# Minibinder design against a four helix bundle protein

The starting design was a 72-residue minibinder that laid two helices and their connecting loop against a four helix bundle protein. All structures and binding outcomes described here were computed, and none came from an experiment.

Target: MYQDLKVYQSAMGLCVVVYRITTGFPRIERFGLVSQMRRAAVSVSSNVAEGAERHSLKEQLRFYYIARGSITELKTQLDLSQRLGYICQDSVNVTNETYKLLNGLIRSVNYRIKQQAEPVTSNQ

Starting design: NEESEEEIEWMRQELEERISFMRSEGLSKKIIKAVAKFLLEVFEEEFEEKVDDDDVEEAIEELDEIFDEAIQ

Predicted complex (target, then binder):
Amino acid sequence: MYQDLKVYQSAMGLCVVVYRITTGFPRIERFGLVSQMRRAAVSVSSNVAEGAERHSLKEQLRFYYIARGSITELKTQLDLSQRLGYICQDSVNVTNETYKLLNGLIRSVNYRIKQQAEPVTSNQ
Amino acid sequence: NEESEEEIEWMRQELEERISFMRSEGLSKKIIKAVAKFLLEVFEEEFEEKVDDDDVEEAIEELDEIFDEAIQ
């Protein structure tokens, strides 16, 4: 089920891109930017998948917010990597599609939470 | 050879680090296995691109064993 989510598929593709990009980084970054960027990329995918497996909408949202935080962290690391000369400017934007898709998913879950919160007993 | 062994060791450390981090985040075993399996497949494909066909099967078996040990 979560495997069919566009945001999950996009996040897994982002992982591949980040692993490939960071392979070319200087060895001094092995336990610095390389490790941190790969951790952030994997965290996006894993938290999207975990959230999608939760039955509670509020629990789903918690994991999706963690995933979004990881995208923001990764974007910052990509910006830094470009400024340090490790990657080209085009690579800085590799997170954009996943970020957009995740925001759409978060809006959808928030809407569904609002629908559940409207009290049936108070329609009265 | 030495270059292949260094690459496999690097992939082992990377796989173990990602699994360990996902565990520290409190992710379910099901999700950790699925994501780690995906990473293993990425590593195996990258390794196939780097080495001759006669070494690939043995290296893939070693990576599979590393995965089995790490995911315990």

The binder's helix 1 ran past the target's Arg30, Arg38 and Arg39, and its Glu25 hydrogen bonded to target Ser43 and Asn47. The loop met target Glu50 and Phe63. Helix 2 presented Ile31, Val35, Phe38, Leu39 and Phe43 to a surface that included target Tyr2, Met12, Val16, Tyr19, Val42 and Ser46. Each variant was made from the best design so far, called the parent, and compared with it.

## 1. W10F

W10F appeared to have no effect on predicted binding. In helix 1, Trp10 had rested against the target's Arg30 and Arg38, whereas Phe10 touched Arg30 and Phe31. The smaller aromatic ring seemed an adequate substitute, and the parent stayed.

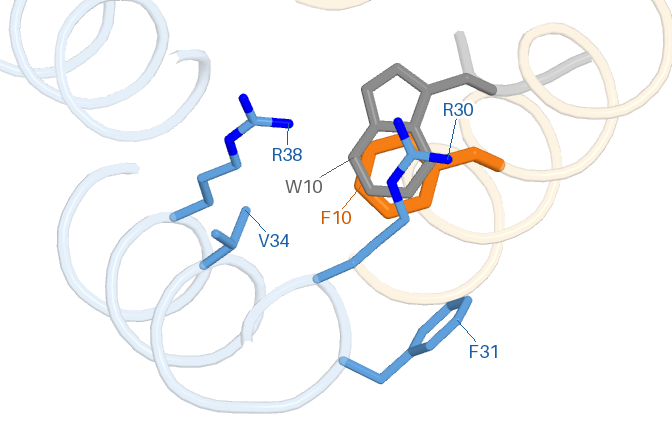
W10F near target Arg30, Phe31, Val34 and Arg38, with the old side chain gray, the new one orange and target residues blue. Only one of the repeated predictions is pictured each time, with dashes for its possible hydrogen bonds; a bond that most other predictions lack is treated as absent in the text.

## 2. F38H

The F38H variant was predicted to bind less strongly than the parent and was dropped. Phe38, in helix 2, had covered the target's Met12 and Val16, but histidine reached only Met12. A smaller, more polar ring was probably a poor match for this hydrophobic patch.

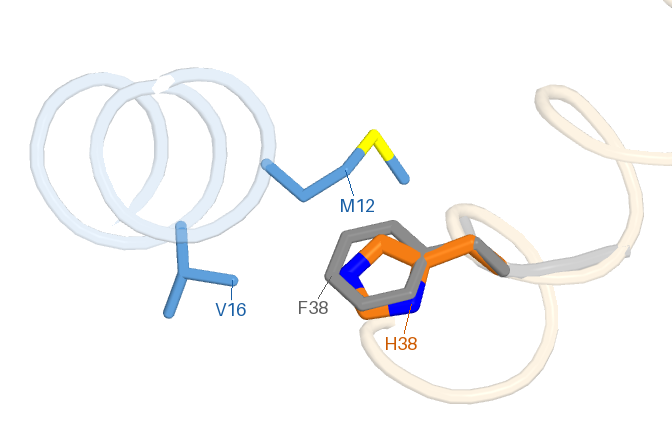
F38H beside target Met12 and Val16.

## 3. V35I

For this binder, V35I helped predicted binding and was carried forward. Val35 in helix 2 had touched the target's Ser46. Isoleucine kept that contact and, being one carbon larger, also reached Met12, which may have buried a little more hydrophobic surface.

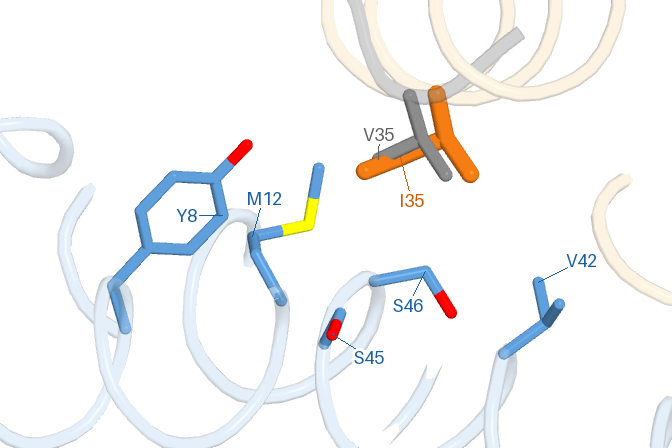
V35I among target Tyr8, Met12, Val42, Ser45 and Ser46.

## 4. L39M

Against the parent, the L39M variant ranked lower for predicted binding and was set aside. Leu39 in helix 2 had bridged the target's Tyr19 and Val42, while methionine met only Val42. Binder Glu14 also lost its hydrogen bond to Tyr19. A flexible, unbranched chain may have filled this space less well.

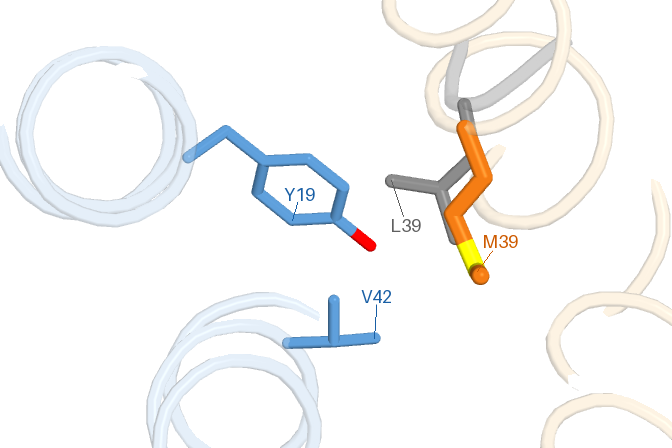
L39M with target Tyr19 and Val42.

## 5. V42L

V42L appeared to improve predicted binding and became part of the parent. This helix 2 position lay against the target's Tyr19 both before and after, and binder Glu14 moved its hydrogen bond from Tyr19 to target Ser35. The contacts did not clearly explain the gain, though leucine generally suits a helix better than valine.

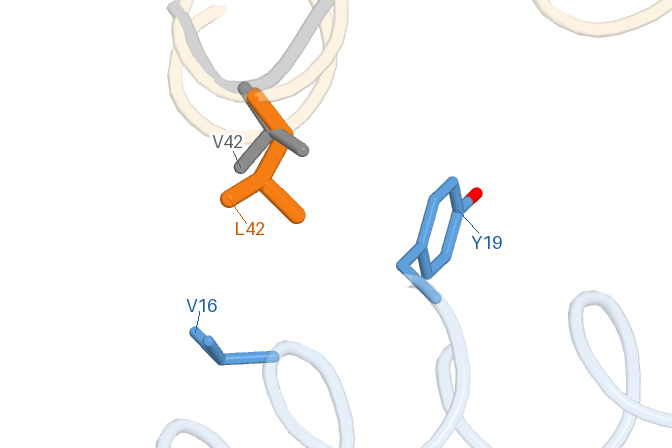
V42L next to target Val16 and Tyr19.

## 6. E17R, L27M, F38L

The variant with E17R, L27M and F38L was predicted to bind less strongly than the parent and was discarded. Arg17 in helix 1 gave up the glutamate's salt bridge to the target's Arg39 and lay against Phe31 instead. Met27 in the loop added target Asn47, while Leu38 kept Met12 and Val16 but lost Cys15, which the parent's Phe38 reached. The charge reversal and the smaller side chain at 38 were both plausible causes.

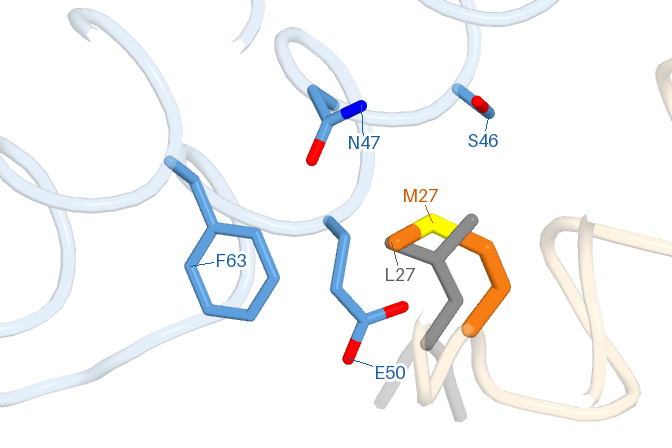
L27M with target Ser46, Asn47, Glu50 and Phe63.

## 7. L27I

L27I was binding-neutral in the prediction and was not adopted here. Isoleucine kept the loop leucine's contacts with the target's Ser46, Glu50 and Phe63 and added Asn47. The site apparently accepted either branching pattern.

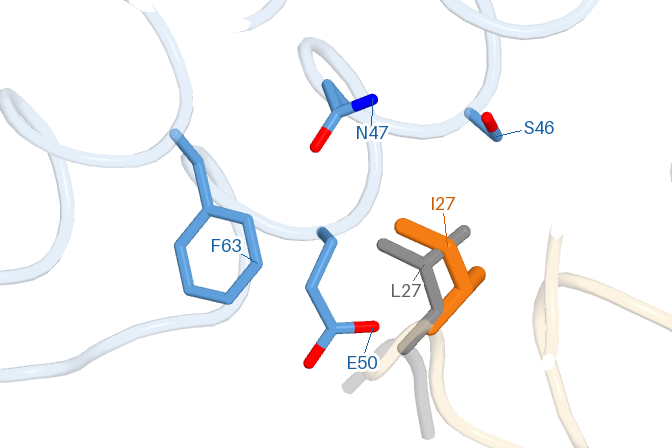
L27I amid target Ser46, Asn47, Glu50 and Phe63.

## 8. L27M

The L27M variant ranked about level with the parent for predicted binding, so the parent remained. Methionine touched the same target residues as isoleucine had, again adding Asn47 without benefit. This suggested that the loss in variant 6 had come from its other edits or from the combination.

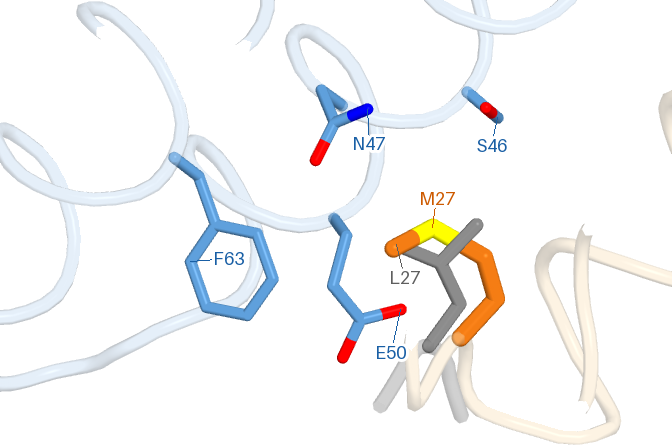
L27M facing target Ser46, Asn47, Glu50 and Phe63.

## 9. L39I

L39I appeared to leave predicted binding unchanged and was not kept. Unlike methionine, isoleucine preserved both of the leucine's contacts, with the target's Tyr19 and Val42. That was consistent with a need for a branched hydrophobic side chain spanning the two.

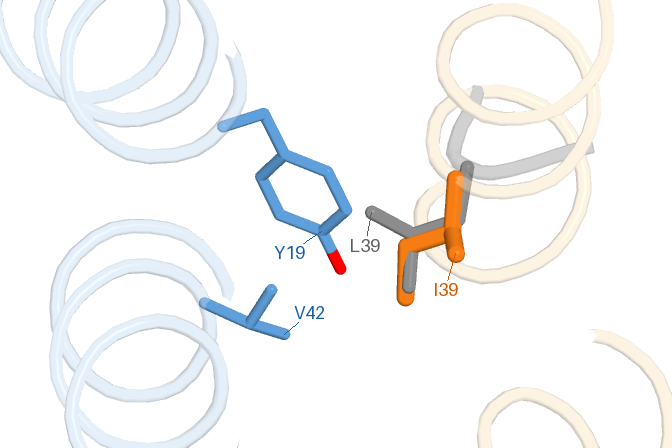
L39I near target Tyr19 and Val42.

## 10. I31L

The I31L variant was expected to bind less strongly than the parent and was dropped. Ile31, early in helix 2, had touched the target's Tyr2, Ser46, Ala49, Glu50 and Glu53, and leucine lost Ser46 and Glu53. Nearby, binder Leu27 left target Phe63, Ser28 lost a hydrogen bond to target Glu50, and Lys30 lost its salt bridge to target Glu53. Isoleucine's shape probably helped seat this whole region.

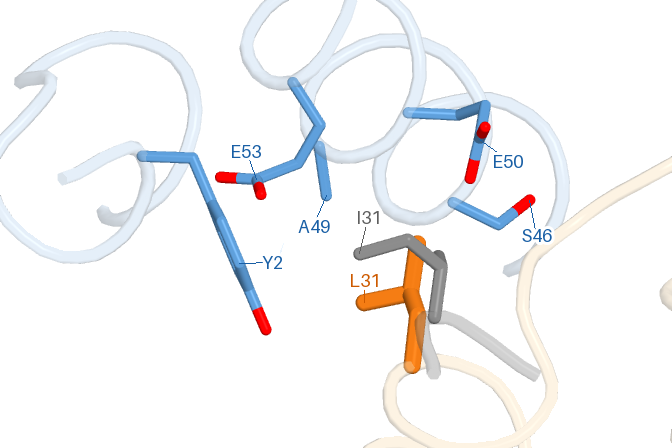
I31L among target Tyr2, Ser46, Ala49, Glu50 and Glu53.

## 11. I35V

I35V was roughly neutral for predicted binding, and Ile35 stayed. The reversion kept the contact with the target's Ser46 and removed the one with Met12. With binder Leu42 now present, that contact seemed dispensable, so the advantage seen in variant 3 may have been marginal or dependent on context.

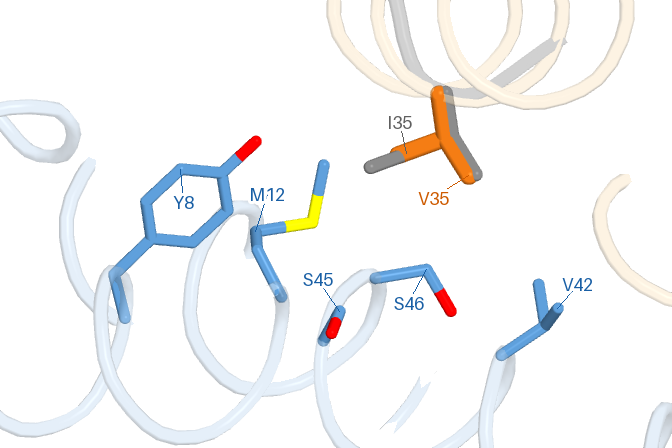
I35V with target Tyr8, Met12, Val42, Ser45 and Ser46.

## 12. E7D, E25D, K30Q

The variant combining E7D, E25D and K30Q ranked below the parent for predicted binding and was set aside. Asp7 in helix 1 kept the salt bridge to the target's Arg30 and added one to Arg27. The shorter Asp25, however, lost the hydrogen bonds to target Ser43 and Asn47, and uncharged Gln30 lost the salt bridge to target Glu53. Either loss could have been responsible.

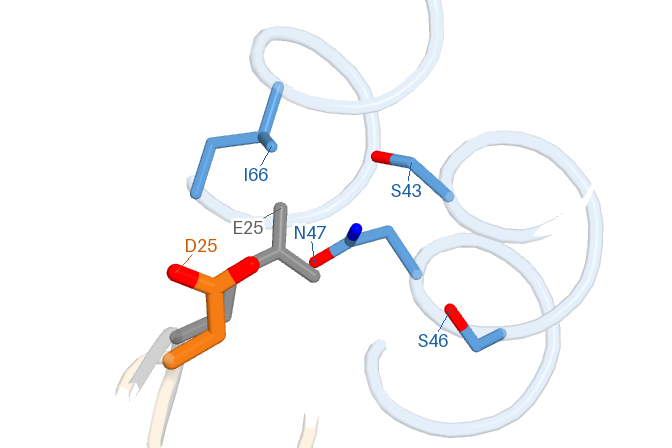
E25D near target Ser43, Ser46, Asn47 and Ile66.

## 13. F21S

F21S appeared to have no effect on predicted binding, and the parent was retained. Phe21 in helix 1 had leaned on the target's Arg39, which serine only grazed. Aromatic rings can stack favorably with arginine, but this pairing seemed to contribute little.

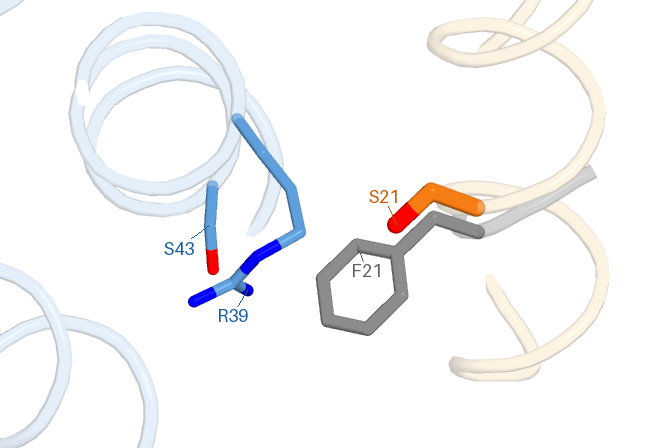
F21S beside target Arg39 and Ser43.

## 14. E14Q, A34L, I35A

The variant with E14Q, A34L and I35A was predicted to bind less strongly than the parent and was discarded. Gln14 kept the hydrogen bond to the target's Ser35, and Leu34 in helix 2, like the alanine before it, only brushed target Tyr2. Ala35 lost Met12 and scarcely reached Ser46 on the target. A gap there was a likely cause, although I35A was never tried alone.

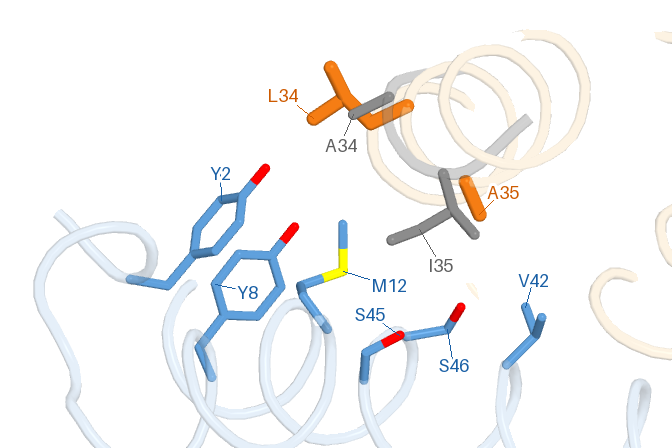
I35A and A34L with target Tyr2, Tyr8, Met12, Val42, Ser45 and Ser46.

## 15. F21I, F38L, E46R

Together, F21I, F38L and E46R severely hindered predicted binding and were dropped. Ile21 still met the target's Arg39, but Leu38 held only Met12, losing Cys15 and Val16. Arg46 in helix 2 kept the glutamate's hydrogen bond to target Thr23 while placing a positive charge near target Arg38. Poorer hydrophobic coverage and charge repulsion may both have contributed.

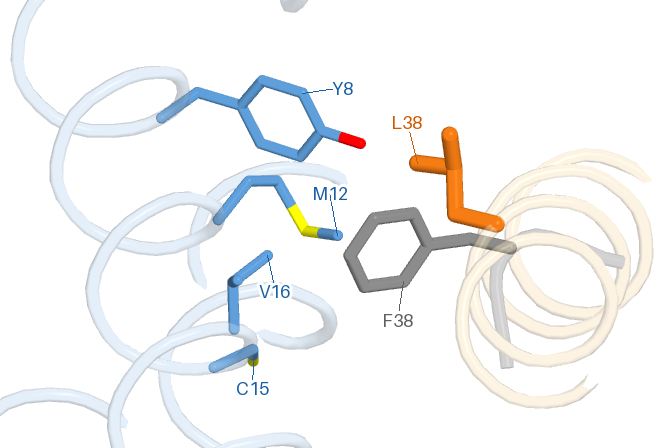
F38L near target Tyr8, Met12, Cys15 and Val16.

## 16. E7L, R18N, L27I

The variant with E7L, R18N and L27I ranked above the parent for predicted binding and replaced it. Leu7 gave up the salt bridge to the target's Arg30. Asn18 in helix 1 lost the arginine's hydrogen bond to target Ser35 and most of its packing, but also removed a positive charge from beside target Arg39. Ile27 again added target Asn47, and binder Trp10 gained a hydrogen bond to the Arg30 backbone. Since L27I alone had been neutral, relief of repulsion was a plausible explanation, though no variant isolated it.

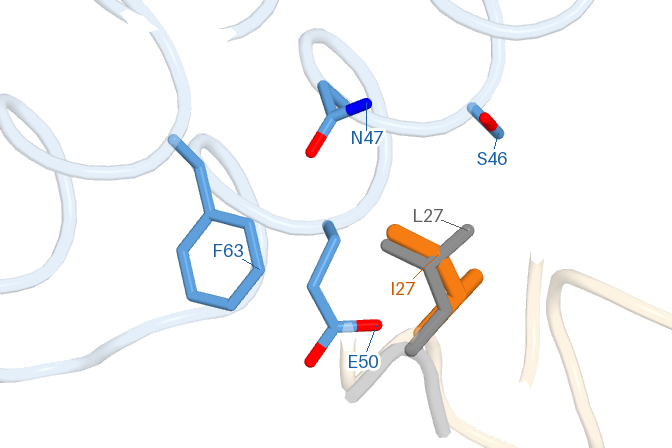
L27I against target Ser46, Asn47, Glu50 and Phe63.

## 17. W10D, F38Y, E49Y

W10D, F38Y and E49Y together appeared to impair predicted binding and were not kept. Asp10 formed a salt bridge with the target's Arg27 but lost Val34 and the hydrogen bond to the Arg30 backbone. Tyr38 brought a hydroxyl to the hydrophobic patch and lost target Cys15. Glu49 had only skimmed target Thr23, and Tyr49 made no lasting contact. The loss of either original aromatic residue could have mattered.

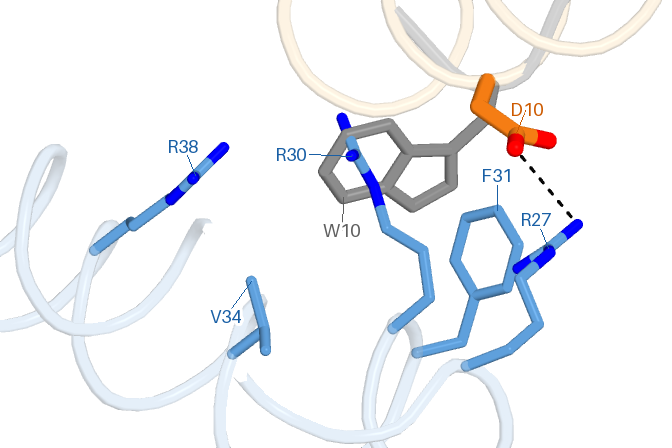
W10D among target Arg27, Arg30, Phe31, Val34 and Arg38.

## Final design and what the predictions favored

The best design was variant 16, carrying E7L, R18N, L27I, V35I and V42L. It ranked far above the starting design for predicted binding, and its interface was modelled with confidence.

Final design: NEESEELIEWMRQELEENISFMRSEGISKKIIKAIAKFLLELFEEEFEEKVDDDDVEEAIEELDEIFDEAIQ

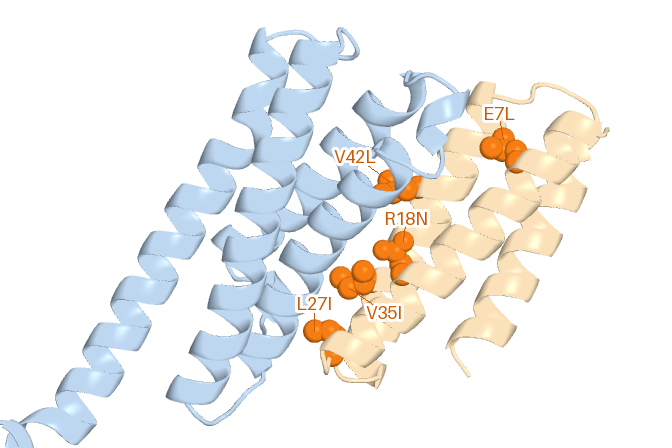
The final complex, with the target pale blue, the binder pale orange and side chains that differ from the start as orange spheres.

The predictions favored a well-fitted hydrophobic face on the binder's helix 2. That meant isoleucine rather than leucine at 31, isoleucine or valine at 35, and phenylalanine at 38 over the target's Met12, Cys15 and Val16. Beside target Tyr19, they favored leucine or isoleucine rather than methionine at binder position 39, and leucine at 42. Every variant that replaced Phe38 fared worse, although only histidine was tested alone. Elsewhere the binder had more freedom: position 10 accepted tryptophan or phenylalanine, 21 tolerated serine, and 27 took leucine, isoleucine or methionine.

The evidence on polar positions came from combined edits and was less certain. It favored keeping binder Glu25 against target Ser43 and Asn47, and binder Lys30 against target Glu53. Near the target's Arg38 and Arg39, the predictions favored acidic or neutral side chains, such as the binder's Glu17, Asn18 and Glu46, and argued against arginine at those positions.